The target is a single-stranded DNA-binding protein from a Chloroflexota bacterium, possibly one domain of it. The site combines a strand surface, including nonpolar and aromatic side chains, with nearby loops and the C-terminal tail. The binder is a nanobody, numbered sequentially along its chain.

Target sequence: MAELGVFGVGVATADPELRNVGEKQTAVCTVSLAFNRSYQNKERKWETEPCFLRAQVWGARAERMAELVKKGQPIYVCGYLKQDSWEKDGQKRVSYSITLRDFQLCQKNGKKKSADEPQPANATTAPASAPADNGDDDIPF

Starting nanobody: EVQLVESGGGLVQAGESLRLSCAASGSDVFFYREGWYRQPPGKQREGVAAIVLLDRLLYAESVKGRFAISKANAKNTVYLQMNSLRPEDTAVYYCKVSSRYRSYWGQGTQVTVSS

In silico complex, binder last:
């Protein structure tokens, strides 16, 4: 298999959109997903890195997704990366999405997890340059 | 457009508690991160606590065990419970929420811890 496999737990950023396409009226459901990577930097401060991808699922699973998934729902997804390429106004455009083989609803966390994520113990950092102003979204904590 | 209204700041003695609130109005935007930052006098703004995807909680080392972040989705409100306050916690506290394309900041609320 030469396809690029993708899997993870994402959160629906909006309600899914169900459509029927083509002469066969095949169901397709599209959902925008947010994924997040959190890690500690060299100064032992947390940084977060979001990733947003559209996903689509076909057939009976499309109808199931439209019925069960709402904005804010965590879902486990697995599938493969799909690239769409086209030209607009003489310029090449590229978009990536996930074609799902399957998805499963994850239970929303009804209890807050402990305030502590696993973090390294007390690390002493040499005085570094103050963190640069990275704009609004890059301030670690 | 999202607007954030912070409340709950003030002047307190060391060892006391405060609870900050940040209400988001008119928001239909998905936020992948909701949190609190602070700017101590004469220092750069720094992160304090955040709720990220899957309700994972992140804390700065200096506040772990003393501060607790939470949210009430029905009220679109994020809270910061600050216990065992120290003079070093004196700062302007800012609420921040982040969407795919931009972040929104509150105007800030002053917290002053005297000893």
């Amino acid at each position: 298999m030469a396809e690029l496999g993708v899997f993870g737990v994402g959160v629906a950023t909006a309600d899914p959109e169900l459509r029927n396409v083509g002469e066969k009226q095949t169901a397709v459901c599209t959902v925008s997903l947010a994924f997040n990577r959190s890690y500690q930097n060299k100064e032992r401060k947390w940084e977060t890195e979001p990733c947003f991808l559209r996903a689509q699922v076909w057939g009976a699973r499309a109808e199931r997704m439209a019925e069960l998934v709402k904005k804010g729902q965590p879902i486990y997804v697995c599938g493969y990366l799909k690239q769409d390429s086209w030209e607009k106004d003489g310029q090449k455009r590229v978009s990536y999405s996930i074609t799902l083989r399957d998805f499963q609803l994850c239970q929303k966390n009804g209890k807050k997890k402990s305030a502590d994520e696993p973090q390294p113990a007390n690390a002493t950092t040499a005085p570094a340059s103050a963190p640069a102003d990275n704009g609004d979204d890059d301030i670690p904590f | 457009e999202v607007q954030l209204v912070e409340s709950g700041g003030g002047l307190v003695q060391a060892g006391e508690s405060l609870r900050l609130s940040c209400a988001a109005s008119g928001s239909d935007v998905f936020f992948y991160r909701e949190g609190w930052y602070r700017q101590p006098p004469g220092k750069q703004r720094e992160g304090v606590a955040a709720i990220v995807l899957l309700d994972r909680l992140l804390y700065a080392e200096s506040v772990k065990g003393r501060f607790a972040i939470s949210k009430a989705n029905a009220k679109n409100t994020v809270y910061l419970q600050m216990n065992s306050l120290r003079p070093e916690d004196t700062a302007v506290y800012y609420c921040k929420v982040s969407s795919r394309y931009r972040s929104y900041w509150g105007q800030g609320t002053q917290v002053t811890v005297s000893s």

All structures and effects here come from prediction, and real binding may differ. Each mutant is built on and compared with the incumbent, the best design so far. Substitutions are always in the binder.

## Position 28

Q: D28 in CDR1 forms a salt bridge and a backbone hydrogen bond with target K71. What does D28→Y do?

A: It is computed to be strongly unfavorable, and no reliable binding arrangement emerges. Tyrosine probably costs the charge pairing while adding bulk beside the lysine.

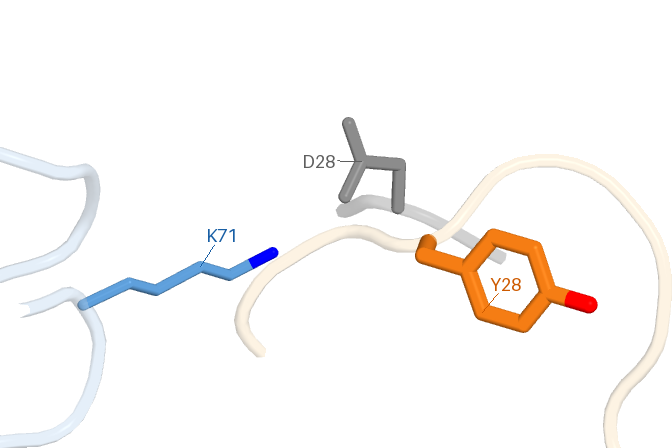
D28→Y overlaid on the incumbent's pose near target K71, with the old side chain gray, the new one orange and target residues blue. Here and below, any dashes link polar atoms that lie close in one sampled model; the text counts only contacts that most of the models share.

## Position 53

Q: L53 in CDR2 rests against target V11, A34, F35 and N36. How does L53→F fare?

A: The mutant is a poorer predicted binder. Phenylalanine reaches the same residues, but the nanobody moves, its F30 gaining target F52 and its L58 losing target W46. The ring may be too bulky to sit as leucine does.

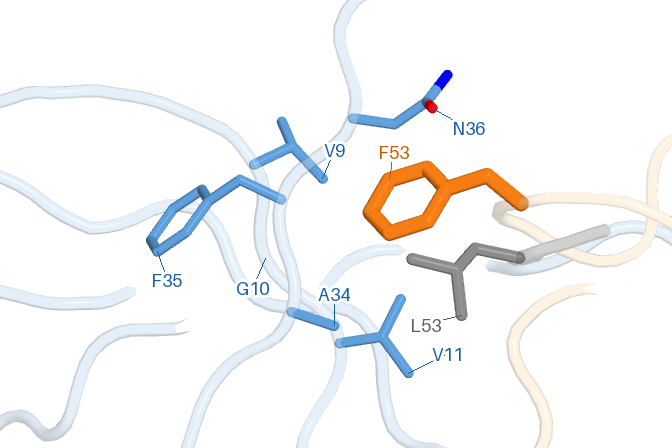
L53→F with target V9, G10, V11, A34, F35 and N36.

## Position 32

Q: Y32 in CDR1 lies against target P50 and F52. What follows from Y32→V?

A: The modelled interface deteriorates sharply, leaving the placement uncertain. Valine is probably too short to replace a ring lying against proline and phenylalanine.

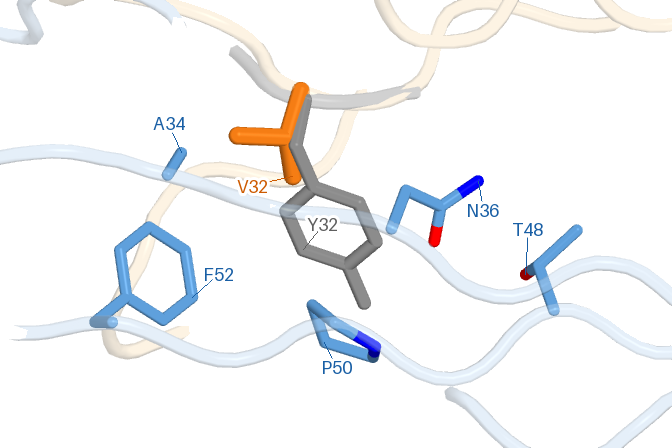
Y32→V overlaid on the incumbent's pose, with target A34, N36, T48, P50 and F52.

## Positions 28 and 32

Q: D28 pairs with target K71, and Y32 meets target P50 and F52. What about D28→N/Y32→W?

A: The pair is computed to be unfavorable. N28 hydrogen-bonds to K71 without the salt bridge, and W32 keeps both of tyrosine's partners. The binder shifts, its R33 reaching target F141 and its L58 leaving target W46. Either the lost charge or the larger ring could be responsible.

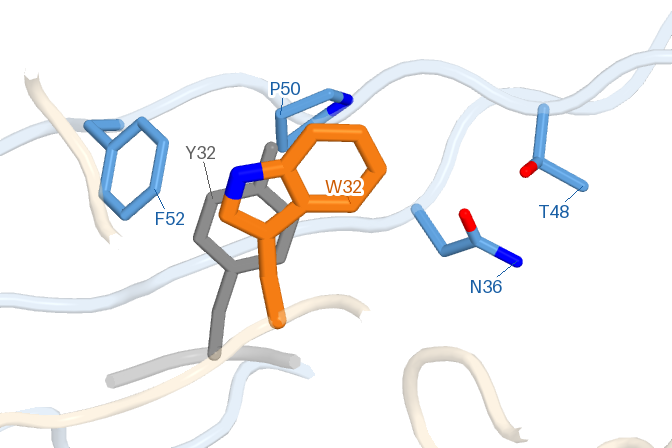
Y32→W with target N36, T48, P50 and F52.

## Positions 30 and 55

Q: F30 in CDR1 nestles among target V11, T13, A34 and K71, while D55 in CDR2 grazes target N109. How does F30→Y/D55→L compare?

A: It is a far poorer predicted binder, with no dependable pose. A hydroxyl may fit badly in F30's largely nonpolar niche, but the loss of aspartate could also matter.

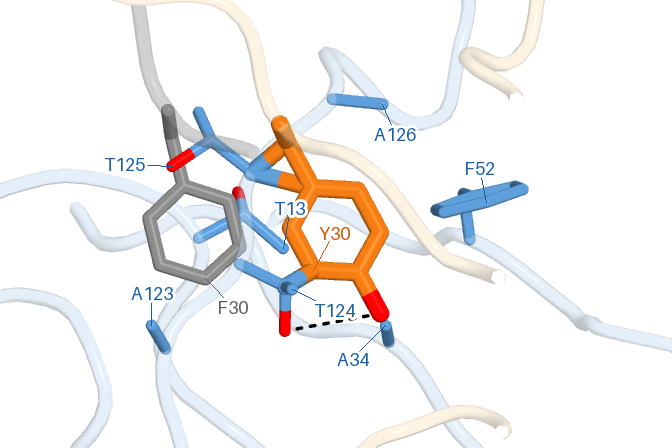
F30→Y with target T13, A34, F52 and A123 through A126.

## Positions 57 and 100

Q: L57 in CDR2 brushes target K113, and R100 in CDR3 leans on target F52. What does L57→M/R100→M do?

A: The modelled interface deteriorates badly, and the binder cannot be placed with confidence. Methionine at 100 gives up a charged tip, but the two substitutions' effects cannot be separated.

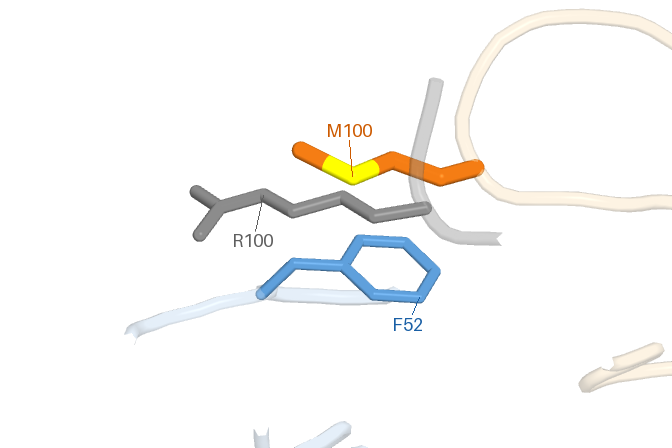
R100→M beside target F52.

## Positions 59 and 100

Q: Y59 in CDR2 only skims target W46, while R100 contacts target F52. What comes of Y59→I/R100→N?

A: This combination is computed to be highly unfavorable and yields no trustworthy arrangement. Asparagine may be too short to reach F52, or losing the tyrosine may unsettle CDR2.

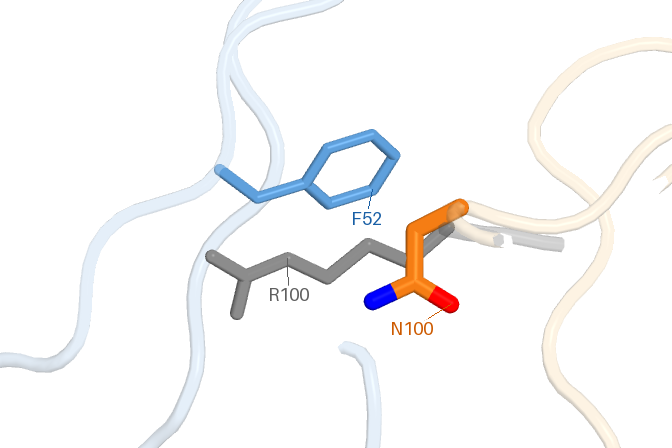
R100→N beside target F52.

## Positions 33 and 57

Q: R33 in CDR1 hydrogen-bonds to target T48, and L57 lightly touches target K113. What is the effect of R33→L/L57→W?

A: The modelled interface improves, and this mutant becomes the incumbent. In an adjusted pose, L33 just reaches target T48 and F141, while W57 has no consistent partner. Leucine may suit the neighborhood of F141, but these contacts do not explain the gain or show which substitution provides it.

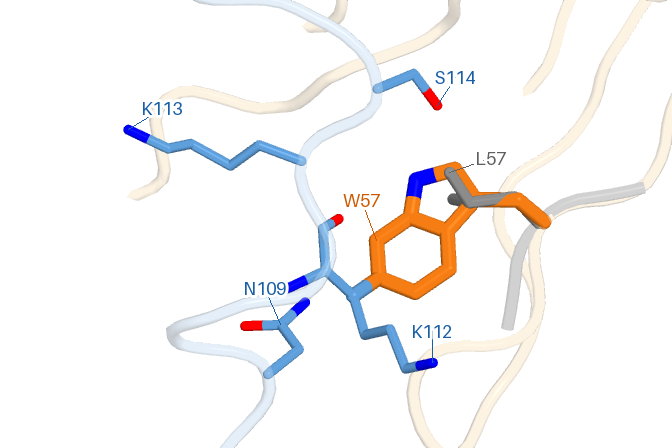
L57→W, with the old binder overlaid on the new pose, near target N109, K112, K113 and S114.

## Position 30

Q: In the new incumbent, F30 covers target V11, T13 and A34. How does F30→L fare?

A: Predicted binding is much poorer, with no well-defined placement. Leucine is still hydrophobic, so this patch probably needs the size and flat shape of the phenyl ring.

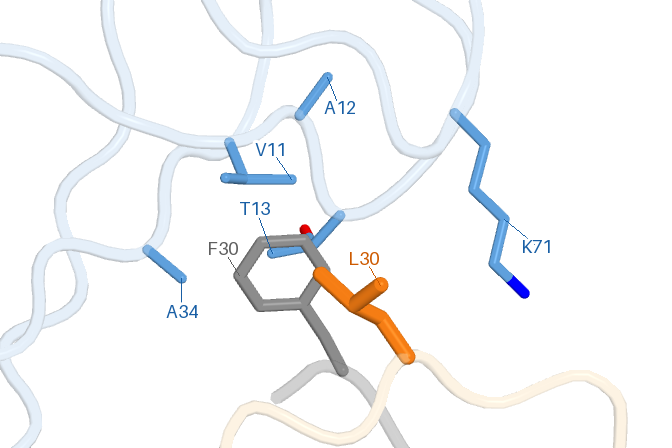
F30→L with target V11, A12, T13, A34 and K71.

## Position 32 with phenylalanine

Q: Y32 still rests on target P50 and F52. What happens with Y32→F?

A: The substitution is computed to be very unfavorable, and the docking becomes uncertain. Only the hydroxyl is removed, so an aromatic ring alone seems insufficient. The incumbent's contacts do not reveal why the hydroxyl matters.

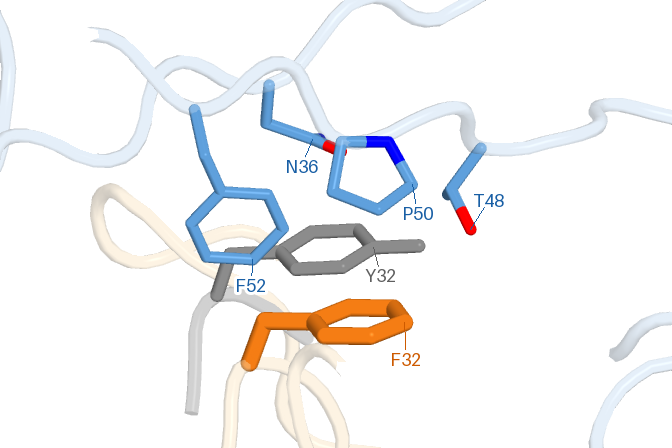
Y32→F with target N36, T48, P50 and F52.

## Position 100

Q: R100 lies against target F52. What does R100→E do?

A: It gives a better predicted binder and is carried forward. The nanobody moves somewhat, and E100 keeps the contact with F52, so positive charge is not required. Glutamate may suit the local electrostatics better, though no salt bridge appears to support that idea.

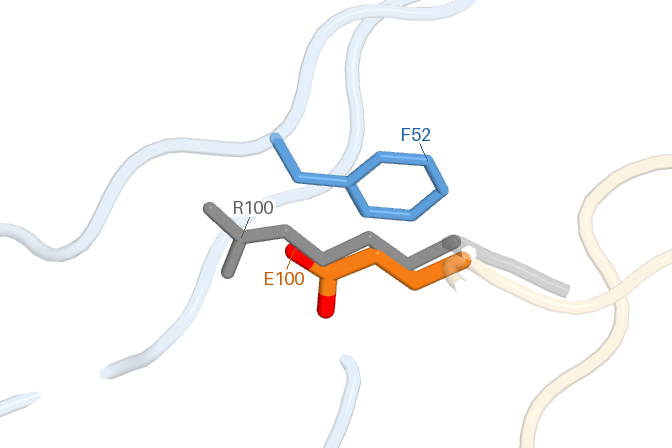
R100→E beside target F52.

## Positions 33 and 99

Q: L33 now sits against target F141, and S99 in CDR3 grazes target F52. How does L33→F/S99→V compare?

A: The modelled interface deteriorates greatly. F33 only brushes target T48, and V99 finds no lasting partner. Binder V52 gains T48, but framework Y37 and R45 both lose target I139, and binder L58 loses target S38. The added bulk may displace the tail, though neither substitution is tested alone.

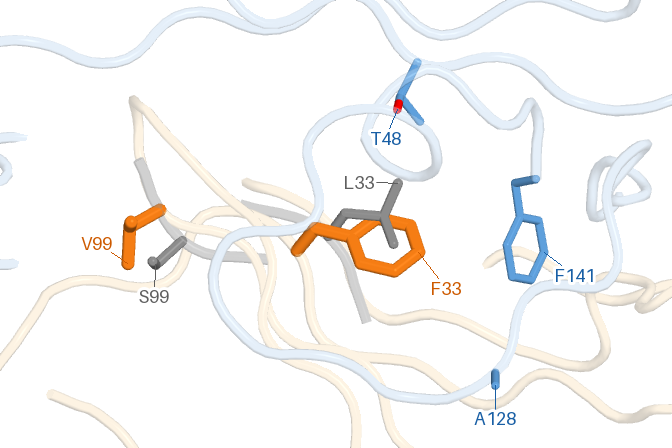
L33→F/S99→V with target T48, A128 and F141.

## Positions 35 and 51

Q: Neither G35 in CDR1 nor I51 in CDR2 makes regular contact with the target. What follows from G35→A/I51→Y?

A: The result is computed to be unfavorable. A35 meets target F141, while Y51 stays out of contact. As the binder resettles, its V52 gains target T48 and its L58 loses target S38. The new methyl may crowd F141, or tyrosine may disturb the nanobody's own packing.

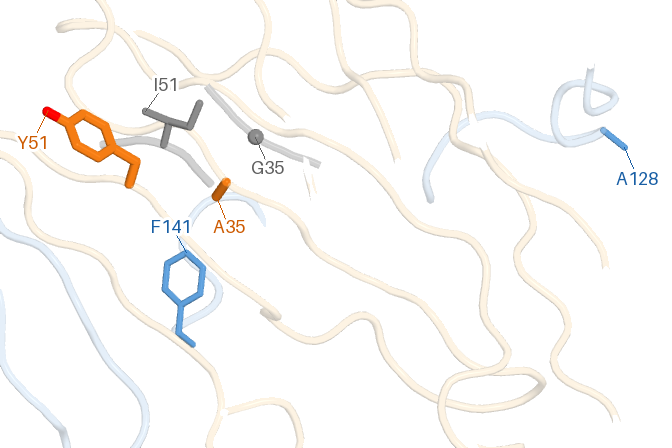
G35→A/I51→Y with target A128 and F141.

## Position 54

Q: L54 in CDR2 contacts target V9, V11 and P74. What is the effect of L54→V?

A: Predicted binding is essentially unchanged, and the incumbent stays. V54 merely skims target G72, and a shift separates binder F30 from target A34 and binder L58 from target S38. Leucine's contacts here apparently contribute less than their hydrophobic fit suggests.

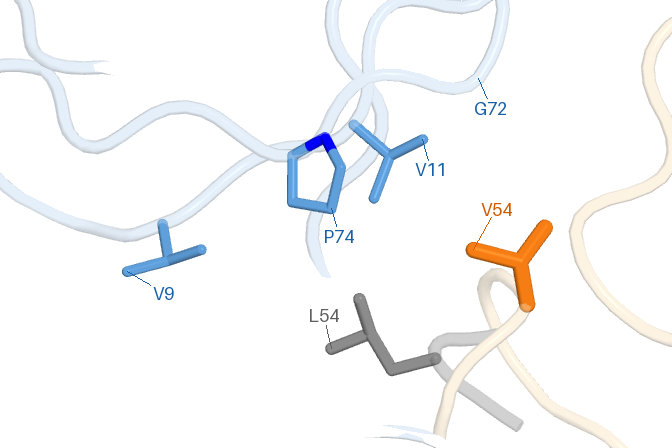
L54→V with target V9, V11, G72 and P74.

## Position 32 with aspartate

Q: Y32 spans target P50 and F52. What about Y32→D?

A: This mutant is a much poorer predicted binder. It adopts a different pose, in which D32 touches F52 but not P50. A short, charged side chain probably covers this nonpolar pair poorly.

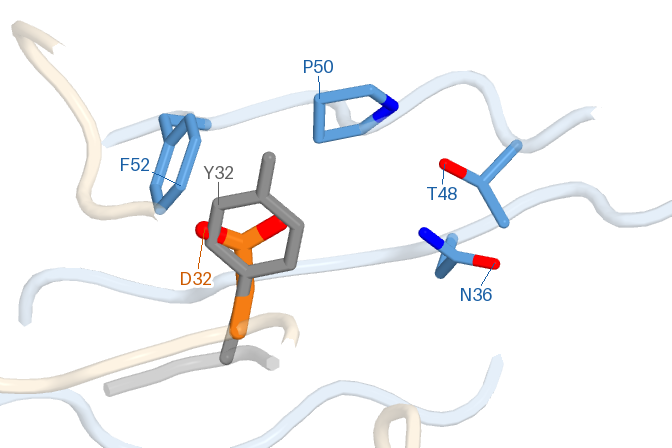
Y32→D with target N36, T48, P50 and F52.

## Position 59

Q: Y59 has only a glancing contact with target W46. How does Y59→F fare?

A: The modelled interface deteriorates severely, and no reliable pose remains. So light a contact does not explain the loss. The hydroxyl may help support the binder's own structure.

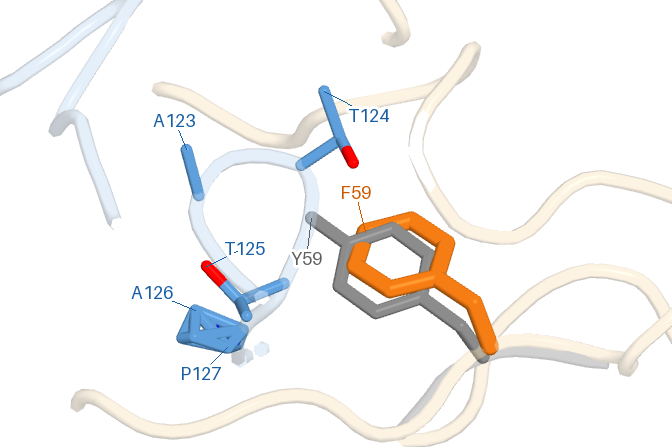
Y59→F overlaid on the incumbent's pose, with target A123 through P127.

## Position 53 with isoleucine

Q: L53 still lies on target V11, A34, F35 and N36. What does L53→I do?

A: It is computed to be favorable and is kept. I53 holds the same partners in an adjusted pose, although binder L58 leaves target S38. Given the result with phenylalanine, shape probably decides here, with isoleucine's earlier branch fitting the strand surface better.

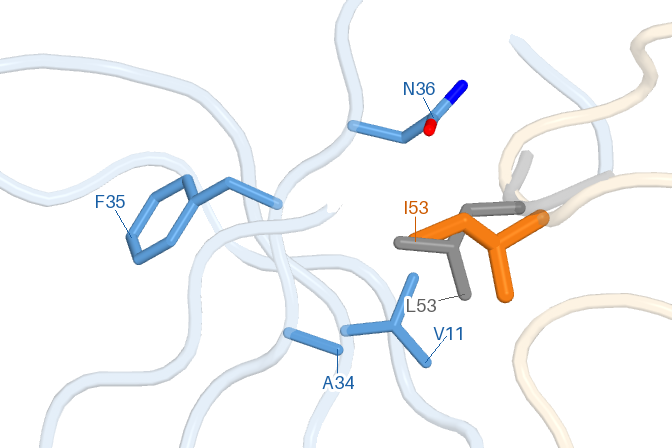
L53→I with target V11, A34, F35 and N36.

## The resulting design

The best design carries R33→L/L53→I/L57→W/R100→E. It is a far better predicted binder than the start, with a confidently modelled interface.

Final nanobody: EVQLVESGGGLVQAGESLRLSCAASGSDVFFYLEGWYRQPPGKQREGVAAIVILDRWLYAESVKGRFAISKANAKNTVYLQMNSLRPEDTAVYYCKVSSEYRSYWGQGTQVTVSS

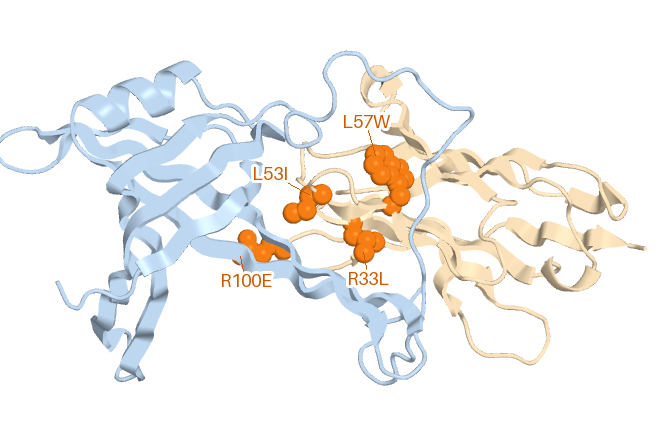
The final complex, with the target pale blue, the binder pale orange and side chains that differ from the start as orange spheres.

## What the target wants

On the strands, the predictions favor phenylalanine at binder position 30, over target V11, T13 and A34, and tyrosine at 32, against target P50 and F52. They prefer isoleucine at 53, on target V11 and A34 through N36, and glutamate at 100, beside target F52. Aspartate at 28 supplies the charge partner for target K71. Position 54 accepts leucine or valine.

In the final model, binder L33, Y37, A50 and L58 surround the tail's F141, while binder Y37 and R45 hold target I139. Binder G47 and K96 hydrogen-bond to the tail's backbone, and binder D55 to that of target N109 and G110. L33 and W57 are favored as a pair, with their separate contributions unknown.

The predictions argue against aromatic rings at 28 and 53, leucine at 30, and removing the hydroxyl of Y32 or Y59. Extra bulk near the tail is also suspect, though it is tested only in double mutants. Overall they favor a close match of shape, as even conservative substitutions can be costly.